Reading an Antibody Interface on DNA Polymerase Subunit Beta

The target is DNA polymerase subunit beta from unclassified Eubacteriales, a family of proteins that helps copy or repair DNA; the chain used here may be only one domain of it.

Target sequence: MKEITPEIQQMLEELKEEVLKIAGSDVKKIILFGSYARGDYEEESDIDVMILVGSDNSKKYDNEIVDTQTDLCIKYGKVVMPLFYSYQYYKEKENSMPLYINVKNEGVTVYDAA

The binder is an antibody Fv, a heavy and a light variable domain that reach the target mainly through their loops, the CDRs. Residues are numbered sequentially along each chain shown.

Starting design: VH: QVQLQESGPGLVKPSETLSLTCTVSGGSIDSGGVLLGWIRQPPGKGLEWIGSIFPEGGSSYNPSLKSRVTISVDTSKNQFSLKMNSMTAADTAVYYCARGDFGGGRKSSSGGGRLQPYWGQGTLVTVSS VL: QSALTQPPSVSGAPGQRVAISCTGSSADIFTFYGVHWYQQLPRTAPKLLIYGNDKRTSGVPDRFSGSQSGTSASLVITGLQPEDEADYFCQSRDYGTRRRVFGTGTKVTVL

Structure prediction before any mutation:
């Protein structure tokens, strides 16, 4: 299984720093998921990152991340997919929704407020 | 091969709303990692970014224009659009639509760049009474 | 204020070297996100030449190079050719305001 390169680890750290500037204490958890978390990624694979926030309306951050997402994609030459979801809804559905089951089972924690 | 074409009126009256459409051919706009945008250039002057949108995500706008600009996506027509309210003579410019494909060839042609940029030919919009 | 400042024009004979500066008001403009350079031939859409300070897009000759240090970035054209006559714009993102900013533009004339 492929390990995460130092370059990708640096990108995830930069993403974390920017997300915390955007959403502050509303950020509960940041989780790498998908092929990069499993270690079966290919060169063209998306880097999927779930950002769990306390606010019920997680969509309010969709516009705030666009510039960060764009800059990271250009800087690292990879497709970064930062996705905002409700922390409470994730906790409610983590054993029933296929996406959340996969994130729970295979995700790599990048940040945890607790 | 991805191509972009602007369409819309070339003449707009002051205080009215500009509506432009960009039609994309040769590549889907709702694939992941596609950024869509609008840029303008007043005659004889420099470029000004208007805004950008990820079809599956959010939008970002130039703060000086944000109160009167909306970019929207119609994936069923493979189109995206610009609406700009309250046009004035200062808004006379060539308007370009643009598309950036990110990543190492996922939805873009192979090449050396992480960003594969595509631009429309531009359309002149004149604001005149 | 906040703009990226470029000289309005530079010129050189074929085969010579020209350099175009792009100066910001603070280093925050040029942090992680880098400086991009566009070439615009008359009555055409801009073309991205250099991204991320120094990376050429596909098909751009190696006589075009970019660099960045402090509050300044530079596009250098060596072996100047007649087809290089165009307007050149730098672009970056102001980290503090998150605004994408284009430079004032430089007309390159080939003598």
């Amino acid at each position: 299984m492929k390990e995460i390169t130092p370059e990708i680890q640096q990108m995830l750290e930069e993403l974390k720093e920017e997300v915390l500037k955007i959403a502050g204490s509303d950020v509960k958890k940041i989780i790498l998921f998908g092929s990069y978390a499993r270690g079966d990624y290919e060169e063209e694979s998306d880097i999927d990152v779930m950002i769990l926030v306390g606010s019920d309306n997680s969509k309010k951050y969709d516009n705030e991340i666009v510039d960060t997402q764009t800059d990271l994609c250009i800087k690292y030459g990879k497709v970064v997919m930062p996705l905002f979801y409700s922390y409470q809804y994730y906790k409610e559905k983590e054993n029933s929704m296929p996406l959340y089951i996969n994130v729970k089972n295979e995700g790599v924690t990048v940040y945890d407020a607790a | 091969q991805v191509q972009l074409q602007e369409s819309g009126p070339g003449l707009v009256k002051p205080s009215e709303t500009l509506s432009l459409t960009c039609t994309v051919s040769g590549g889907s706009i709702d694939s992941g990692g596609v950024l869509l945008g609008w840029i303008r250039q007043p005659p004889g002057k420099g470029l000004e970014w208007i805004g950008s949108i990820f079809p599956e995500g959010g939008s970002s706008y130039n703060p000086s224009l944000k109160s009167r600009v909306t970019i929207s996506v119609d994936t069923s027509k493979n189109q995206f659009s610009l609406k700009m309210n309250s046009m004035t003579a200062a808004d006379t410019a060539v308007y370009y639509c643009a598309r950036g494909d990110f990543g190492g060839g996922r939805k873009s042609s192979s090449g050396g760049g992480r960003l594969q940029p595509y631009w429309g030919q531009g359309t002149l919009v004149t604001v005149s009474s | 204020q906040s703009a990226l400042t470029q000289p309005p024009s530079v010129s050189g004979a074929p085969g010579q070297r020209v350099a175009i500066s792009c100066t910001g008001s603070s280093a925050d403009i040029f942090t992680f996100y880098g400086v991009h350079w566009y070439q615009q031939l008359p009555r055409t859409a801009p073309k991205l030449l250099i991204y991320g300070n120094d990376k050429r897009t596909s098909g751009v000759p190696d006589r075009f190079s970019g660099s960045q240090s402090g509050t300044s970035a530079s596009l250098v054209i060596t072996g100047l050719q007649p087809e290089d006559e165009a307007d050149y714009f730098c672009q970056s993102r102001d980290y503090g305001t998150r605004r994408r900013v284009f430079g004032t533009g430089t007309k390159v004339t080939v003598l």

The site is a helical surface with neighboring strands and loops. It is rich in acid: Glu17, Glu18, Asp62, Glu64, Asp67 and Asp71 lie on helices, with Asp46 and Asp48 nearby. Among the acids sit less polar residues, Val66, Cys73, Ile74, Val79 and Met81, and a few lysines, including Lys21 and Lys75. The starting heavy chain lays Leu35, Phe54 and Phe102 against the target, while the light chain brings arginines to its acids.

Every structure here is computed, and each reported effect on binding comes from a computational score of the interface, not from an experiment. Each variant is made from the running best and compared with it.

1. Light Arg100, in CDR-L3, forms salt bridges with target Asp67 and Asp71 and packs on Thr70. What happens if its charge is removed, with the mutation R100V? The variant is predicted to bind far worse, and the running best stays as it is. The model settles on no trustworthy pose for Val100, so its new contacts cannot be read. A likely reason is that valine, being uncharged, cannot replace the salt bridges to two acids.

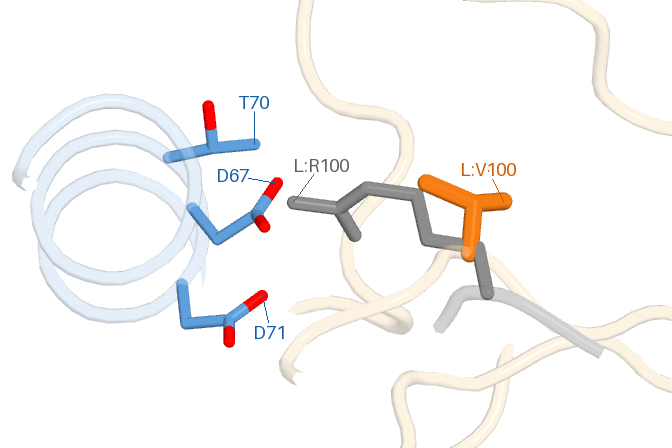
Light R100V, with the variant laid onto the earlier design's pose: old side chain gray, new one orange, and target residues Asp67, Thr70 and Asp71 blue. These views use one predicted model apiece and draw its polar contacts as dashes; the discussion ignores those that don't recur across predictions.

2. Can the heavy chain take a positive charge in CDR-H2 and a stiffer CDR-H3 at once, through S60K and G104P? This pair is expected to reduce affinity, so neither mutation is kept. Heavy Ser60 packs on target Val66 and hydrogen-bonds to Asp67; Gly104 only grazes Glu44. Neither replacement is placed with confidence. A lysine near an acid sounds attractive on paper, yet the contacts do not explain the result, nor which mutation matters more.

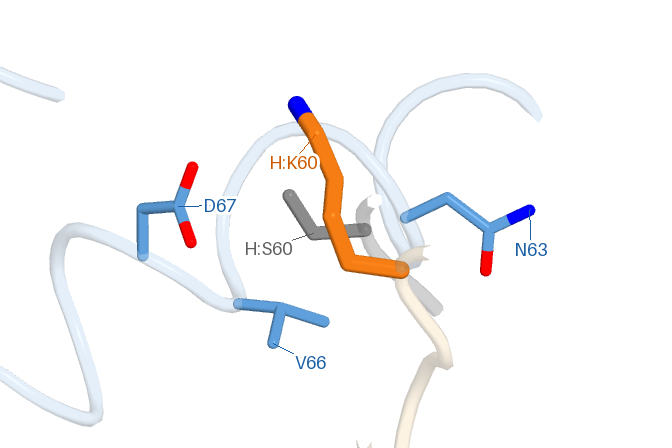
Heavy S60K, shown with target residues Asn63, Val66 and Asp67.

3. What if two heavy-chain side chains are trimmed together, S59A in CDR-H2 and F102L in CDR-H3? The variant is predicted to bind better, and both mutations are carried forward. Ser59 held target Asn63 through its backbone, and Ala59 still does. Phe102 packed on Cys73 and Ile74; Leu102 keeps both and adds Thr70, while heavy Glu56 loses its packing on Met81. Leucine is still greasy enough for this patch, which may help, but the pair cannot show which mutation earns the gain.

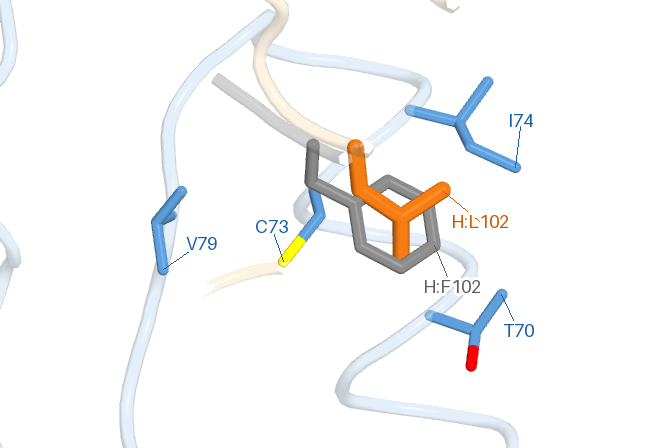
Heavy F102L, shown with target residues Thr70, Cys73, Ile74 and Val79.

4. Now add a side chain in one place and remove one in another: heavy G58N in CDR-H2 and light Y95A in CDR-L3. How does the running best take it? Badly: it is predicted to bind far worse, and both mutations are dropped. Gly58 had only brushed Asp62, Asn63 and Val66, whereas Asn58 packs on Val66. Light Tyr95 had hydrogen-bonded to Lys21, and Ala95 makes no steady contact. The whole pose moves, and heavy Ala59 loses its backbone bond to Asn63. Alanine has no polar group to replace tyrosine's, which may be part of the cost, but the two mutations remain entangled.

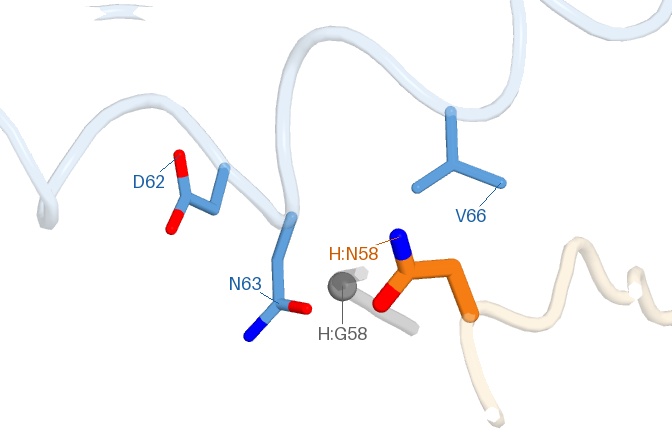
Heavy G58N, shown with target residues Asp62, Asn63 and Val66.

5. Would a larger, aromatic side chain serve better than heavy Leu35 in CDR-H1? With L35Y alone, affinity is expected to fall by a large margin, and leucine stays. Leu35 packs on target Thr70. Tyr35 is given no dependable position, so there are no new contacts to compare. Tyrosine is bulkier and more polar than leucine, and one or both may be what this spot tolerates poorly.

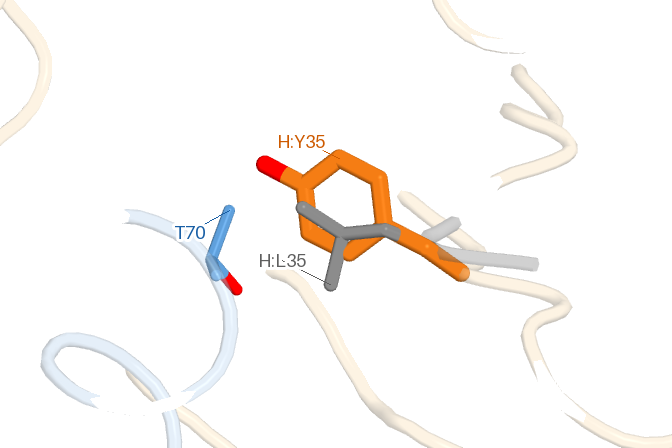
Heavy L35Y, shown with target residue Thr70.

6. CDR-H3 of the heavy chain is full of glycines. What if two of them gain side chains, G103W and G105N? The variant is predicted to bind far worse, and the glycines remain. Gly103 had lightly touched Gly77 and Val79; Trp103 packs on Glu44 instead. Position 105 has no steady contact before or after. Meanwhile heavy Leu102 loses its packing on Thr70 and Ile74. The bulk of tryptophan may disturb its neighbor, though the paired asparagine cannot be excluded.

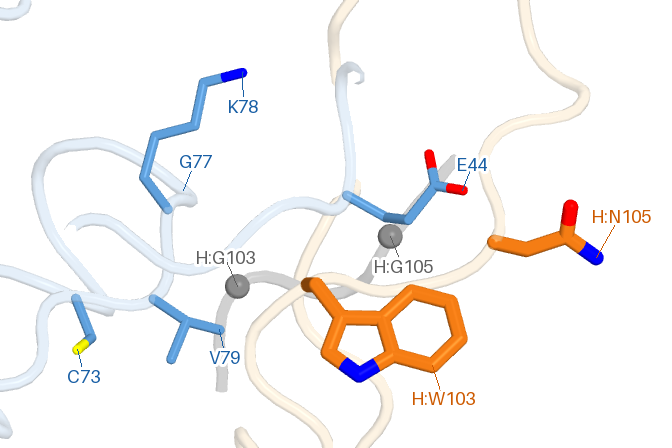
Heavy G103W and G105N, shown with target residues Glu44, Cys73, Gly77, Lys78 and Val79.

7. Can greasy side chains stand in for two light-chain arginines in CDR-L3, with R93F and R100I? Once more the predicted binding is far worse, and both arginines are retained. Arg93 forms salt bridges with Asp67 and Asp71; Arg100 bridges Asp67 and packs on Thr70. Neither Phe93 nor Ile100 is modelled with confidence. The probable cost is the loss of positive charge facing acids, although the split between the two positions is unknown.

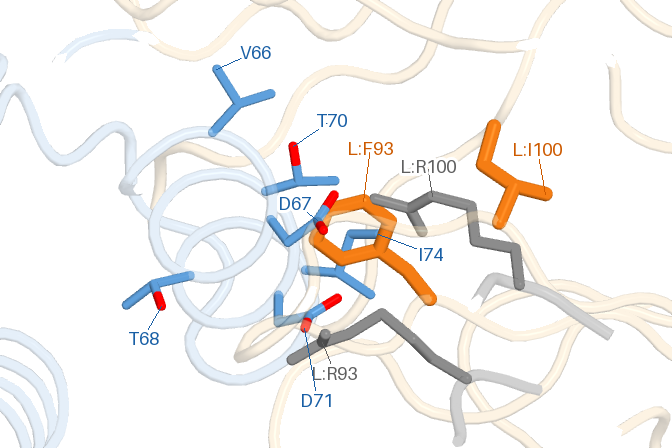
Light R93F and R100I, with the variant laid onto the earlier design's pose, near target residues Val66, Asp67, Thr68, Thr70, Asp71 and Ile74.

8. What about residues that hardly meet the target? Heavy Gly33, in CDR-H1, skims Val79, and light Tyr51, in the framework, skims Ile74; the variant carries G33N and Y51H. It is expected to reduce affinity greatly, and the running best is unchanged. Neither new side chain has a pose worth trusting. Such faint starting contacts do not explain so large a predicted loss, and the pair does not reveal its source.

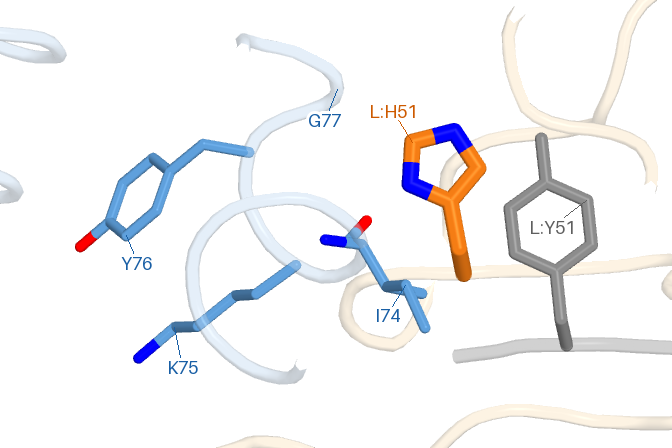
Light Y51H, shown with target residues Ile74, Lys75, Tyr76 and Gly77.

9. Heavy Gly105 makes no steady contact from CDR-H3. Does a greasy side chain there, G105L, find something useful? The predicted binding is essentially unchanged, so glycine is kept. Leu105 does pack on Ile74 and Gly77. New contacts therefore need not bring a predicted gain; any benefit may be offset by a cost the contacts do not show.

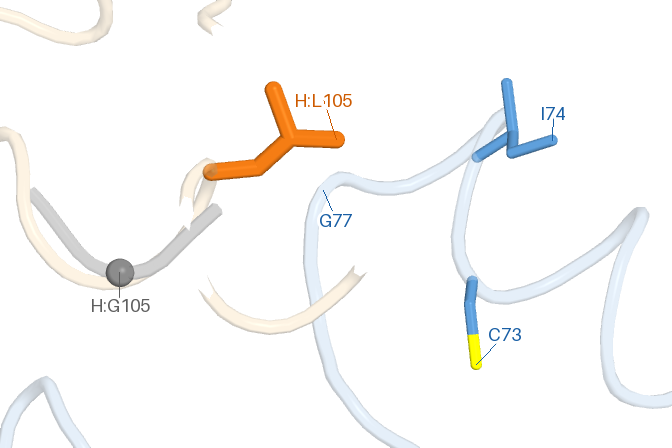
Heavy G105L, with the old binder laid onto the new pose, near target residues Cys73, Ile74 and Gly77.

10. If tryptophan is large, how does a small polar side chain do at heavy position 103, with G103T alone? It is predicted to bind worse, and glycine stays. Gly103 only brushes Gly77 and Val79, while Thr103 packs on Lys78 and Val79. The variant gains contact yet loses predicted affinity. Perhaps even a modest side chain is too much here, though the contacts themselves do not show why.

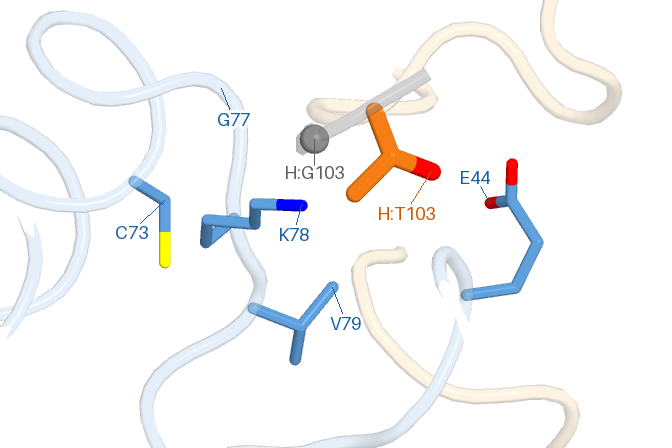
Heavy G103T, shown with target residues Glu44, Cys73, Gly77, Lys78 and Val79.

11. Heavy Phe54, in CDR-H2, packs on Val66, Gln69 and Thr70. Will its near twin tyrosine do, in a variant joining F54Y with G113N in CDR-H3? Affinity is expected to drop sharply, and neither mutation is kept. Gly113 had barely met Gly77. Both new residues lack a confident placement. Tyrosine's added polarity might suit this packing position less well, but G113N could equally be responsible.

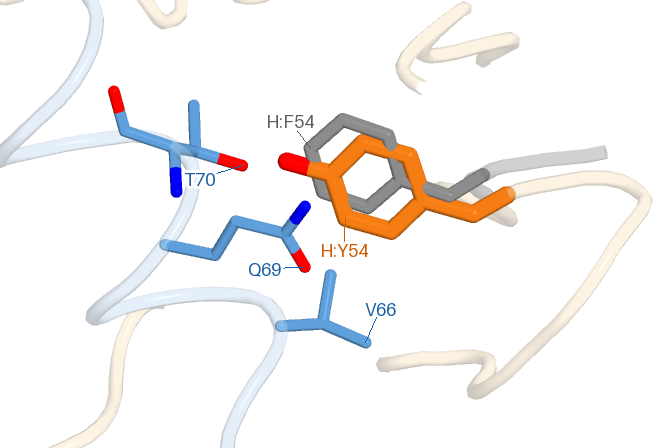
Heavy F54Y, with the variant laid onto the earlier design's pose, near target residues Val66, Gln69 and Thr70.

12. What if position 54 stays greasy but loses its ring, as F54L, this time alongside G113P? The variant is predicted to bind worse, and the running best holds. Leu54 still packs on Val66 and Gln69 but no longer on Thr70, and Pro113 has no steady contact where glycine had a faint one. Leucine's smaller side chain may cover less of the target, though the proline may share the blame.

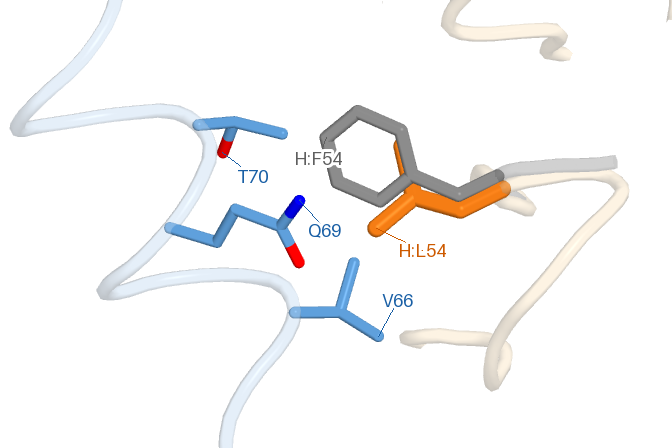
Heavy F54L, shown with target residues Val66, Gln69 and Thr70.

13. Heavy Gly32, in CDR-H1, merely grazes Val79, with Asp46 and Asp48 not far off. What does a long, positively charged side chain do there, with G32R alone? It is predicted to bind far better, and G32R joins the running best. Arg32 forms salt bridges with both aspartates and packs on Asp46 and Met81. Elsewhere, light Arg98 gains a hydrogen bond to the backbone of Glu64. Opposite charges meeting where there was almost no contact is the likely reason.

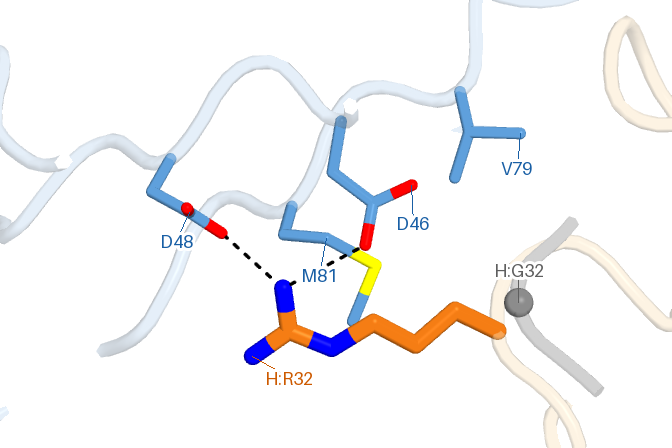
Heavy G32R, shown with target residues Asp46, Asp48, Val79 and Met81.

14. Can two positions be made greasier, heavy A59L in CDR-H2 and light R98I in CDR-L3? This variant is expected to reduce affinity heavily, and both mutations are set aside. Leu59 keeps the backbone bond to Asn63. Ile98 has no steady contact, whereas Arg98 had bonded to the backbone of Glu64. Light Arg93 gains a bond to the backbone of Asp67 but loses packing on Asp71, and light Tyr95 loses its contacts with Glu18. Isoleucine cannot replace arginine's side-chain hydrogen bond, a plausible part of the cost.

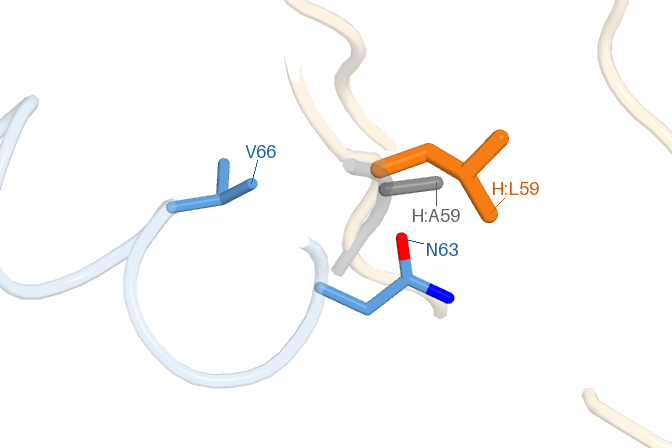
Heavy A59L, shown with target residues Asn63 and Val66.

15. Perhaps position 98 needs only a positive charge. Does lysine suffice, in light R98K, when heavy G33M is added in CDR-H1? The predicted binding is again far worse, and neither is adopted. Lys98 barely meets Asp67 and loses the bond to Glu64's backbone. Met33 packs on Val79, but heavy Arg32 no longer packs on Asp46, and Leu102 loses Thr70 and Ile74. Charge alone may not replace what arginine does, though methionine's part cannot be separated.

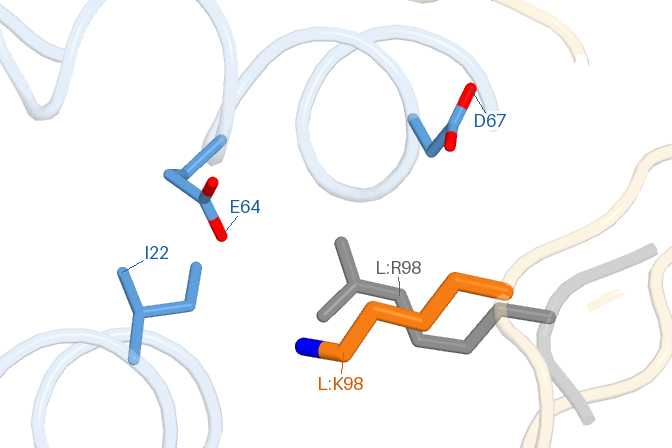
Light R98K, shown with target residues Ile22, Glu64 and Asp67.

16. Light Phe32, in CDR-L1, packs on Lys75, near an acidic stretch of helix. What follows from F32R, paired with heavy G104T in CDR-H3? The variant is predicted to bind better, and both mutations are carried forward. Arg32 forms salt bridges with Glu17 and Glu18, despite lying close to the like-charged Lys21. Light Tyr33 gains a hydrogen bond and packing on Glu18, while Tyr95 gives up its own contacts there. Thr104 makes no steady contact. The new charge pairing is the likelier source of the gain, but the variant does not isolate it.

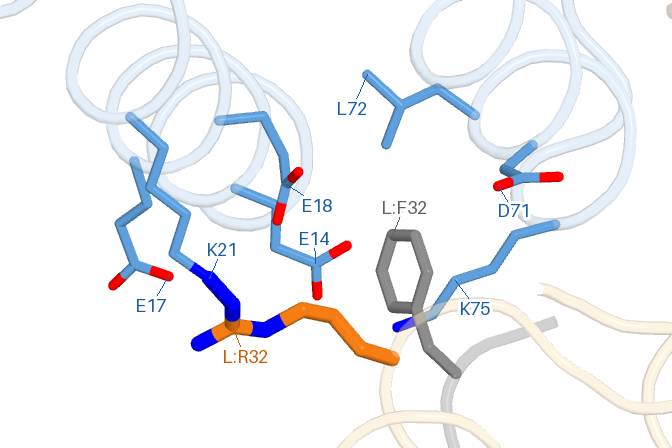
Light F32R, shown with target residues Glu14, Glu17, Glu18, Lys21, Asp71, Leu72 and Lys75.

The overall best is therefore the design carrying heavy G32R, S59A, F102L and G104T with light F32R. It is predicted to bind far better than the starting design, and its modelled interface is confident.

Final design: VH: QVQLQESGPGLVKPSETLSLTCTVSGGSIDSRGVLLGWIRQPPGKGLEWIGSIFPEGGASYNPSLKSRVTISVDTSKNQFSLKMNSMTAADTAVYYCARGDLGTGRKSSSGGGRLQPYWGQGTLVTVSS VL: QSALTQPPSVSGAPGQRVAISCTGSSADIFTRYGVHWYQQLPRTAPKLLIYGNDKRTSGVPDRFSGSQSGTSASLVITGLQPEDEADYFCQSRDYGTRRRVFGTGTKVTVL

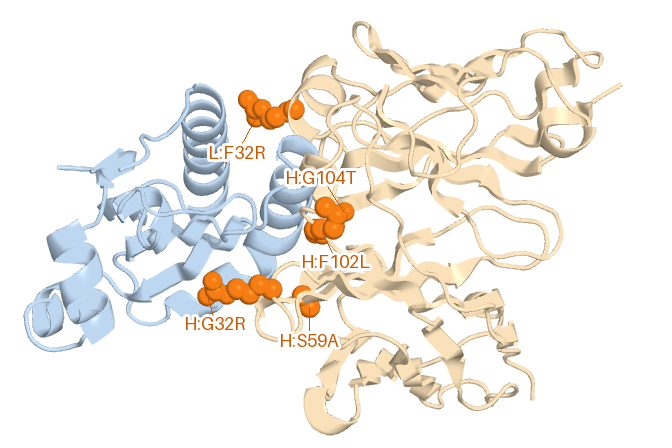
The whole final complex, with the target pale blue, the binder pale orange, and the side chains that differ from the start as orange spheres.

What, then, does this target want from a binder? The predictions favor positive charge placed against its acids. Heavy Arg32, facing Asp46 and Asp48, is the clearest case, because it was tested alone. Light Arg100, near Asp67 and Asp71, is next: valine alone is predicted to cost a great deal, and isoleucine fares no better in a pair. Light Arg93 and Arg32 fit the same pattern, with less certainty, since each was tested only in company. At light position 98, arginine is favored over isoleucine and lysine, again only from paired variants.

Between the charges, the heavy chain wants greasy side chains of the right size. Leu35 is favored over tyrosine. Phe54 looks better than tyrosine or leucine, though position 113 changed both times. Leu102 suits the patch around Thr70, Cys73 and Ile74, but arrived together with Ala59. At position 59 a small residue is enough, as the backbone makes the bond to Asn63.

The predictions advise against filling heavy Gly103, where threonine alone lowers expected affinity and tryptophan does so in a pair. Gly33 is best left alone too, with the doubt that paired mutations bring, while leucine at Gly105 adds contacts without a predicted benefit. Avoid trading arginines that meet acids for greasy residues, and do not take a new contact as proof of a better binder.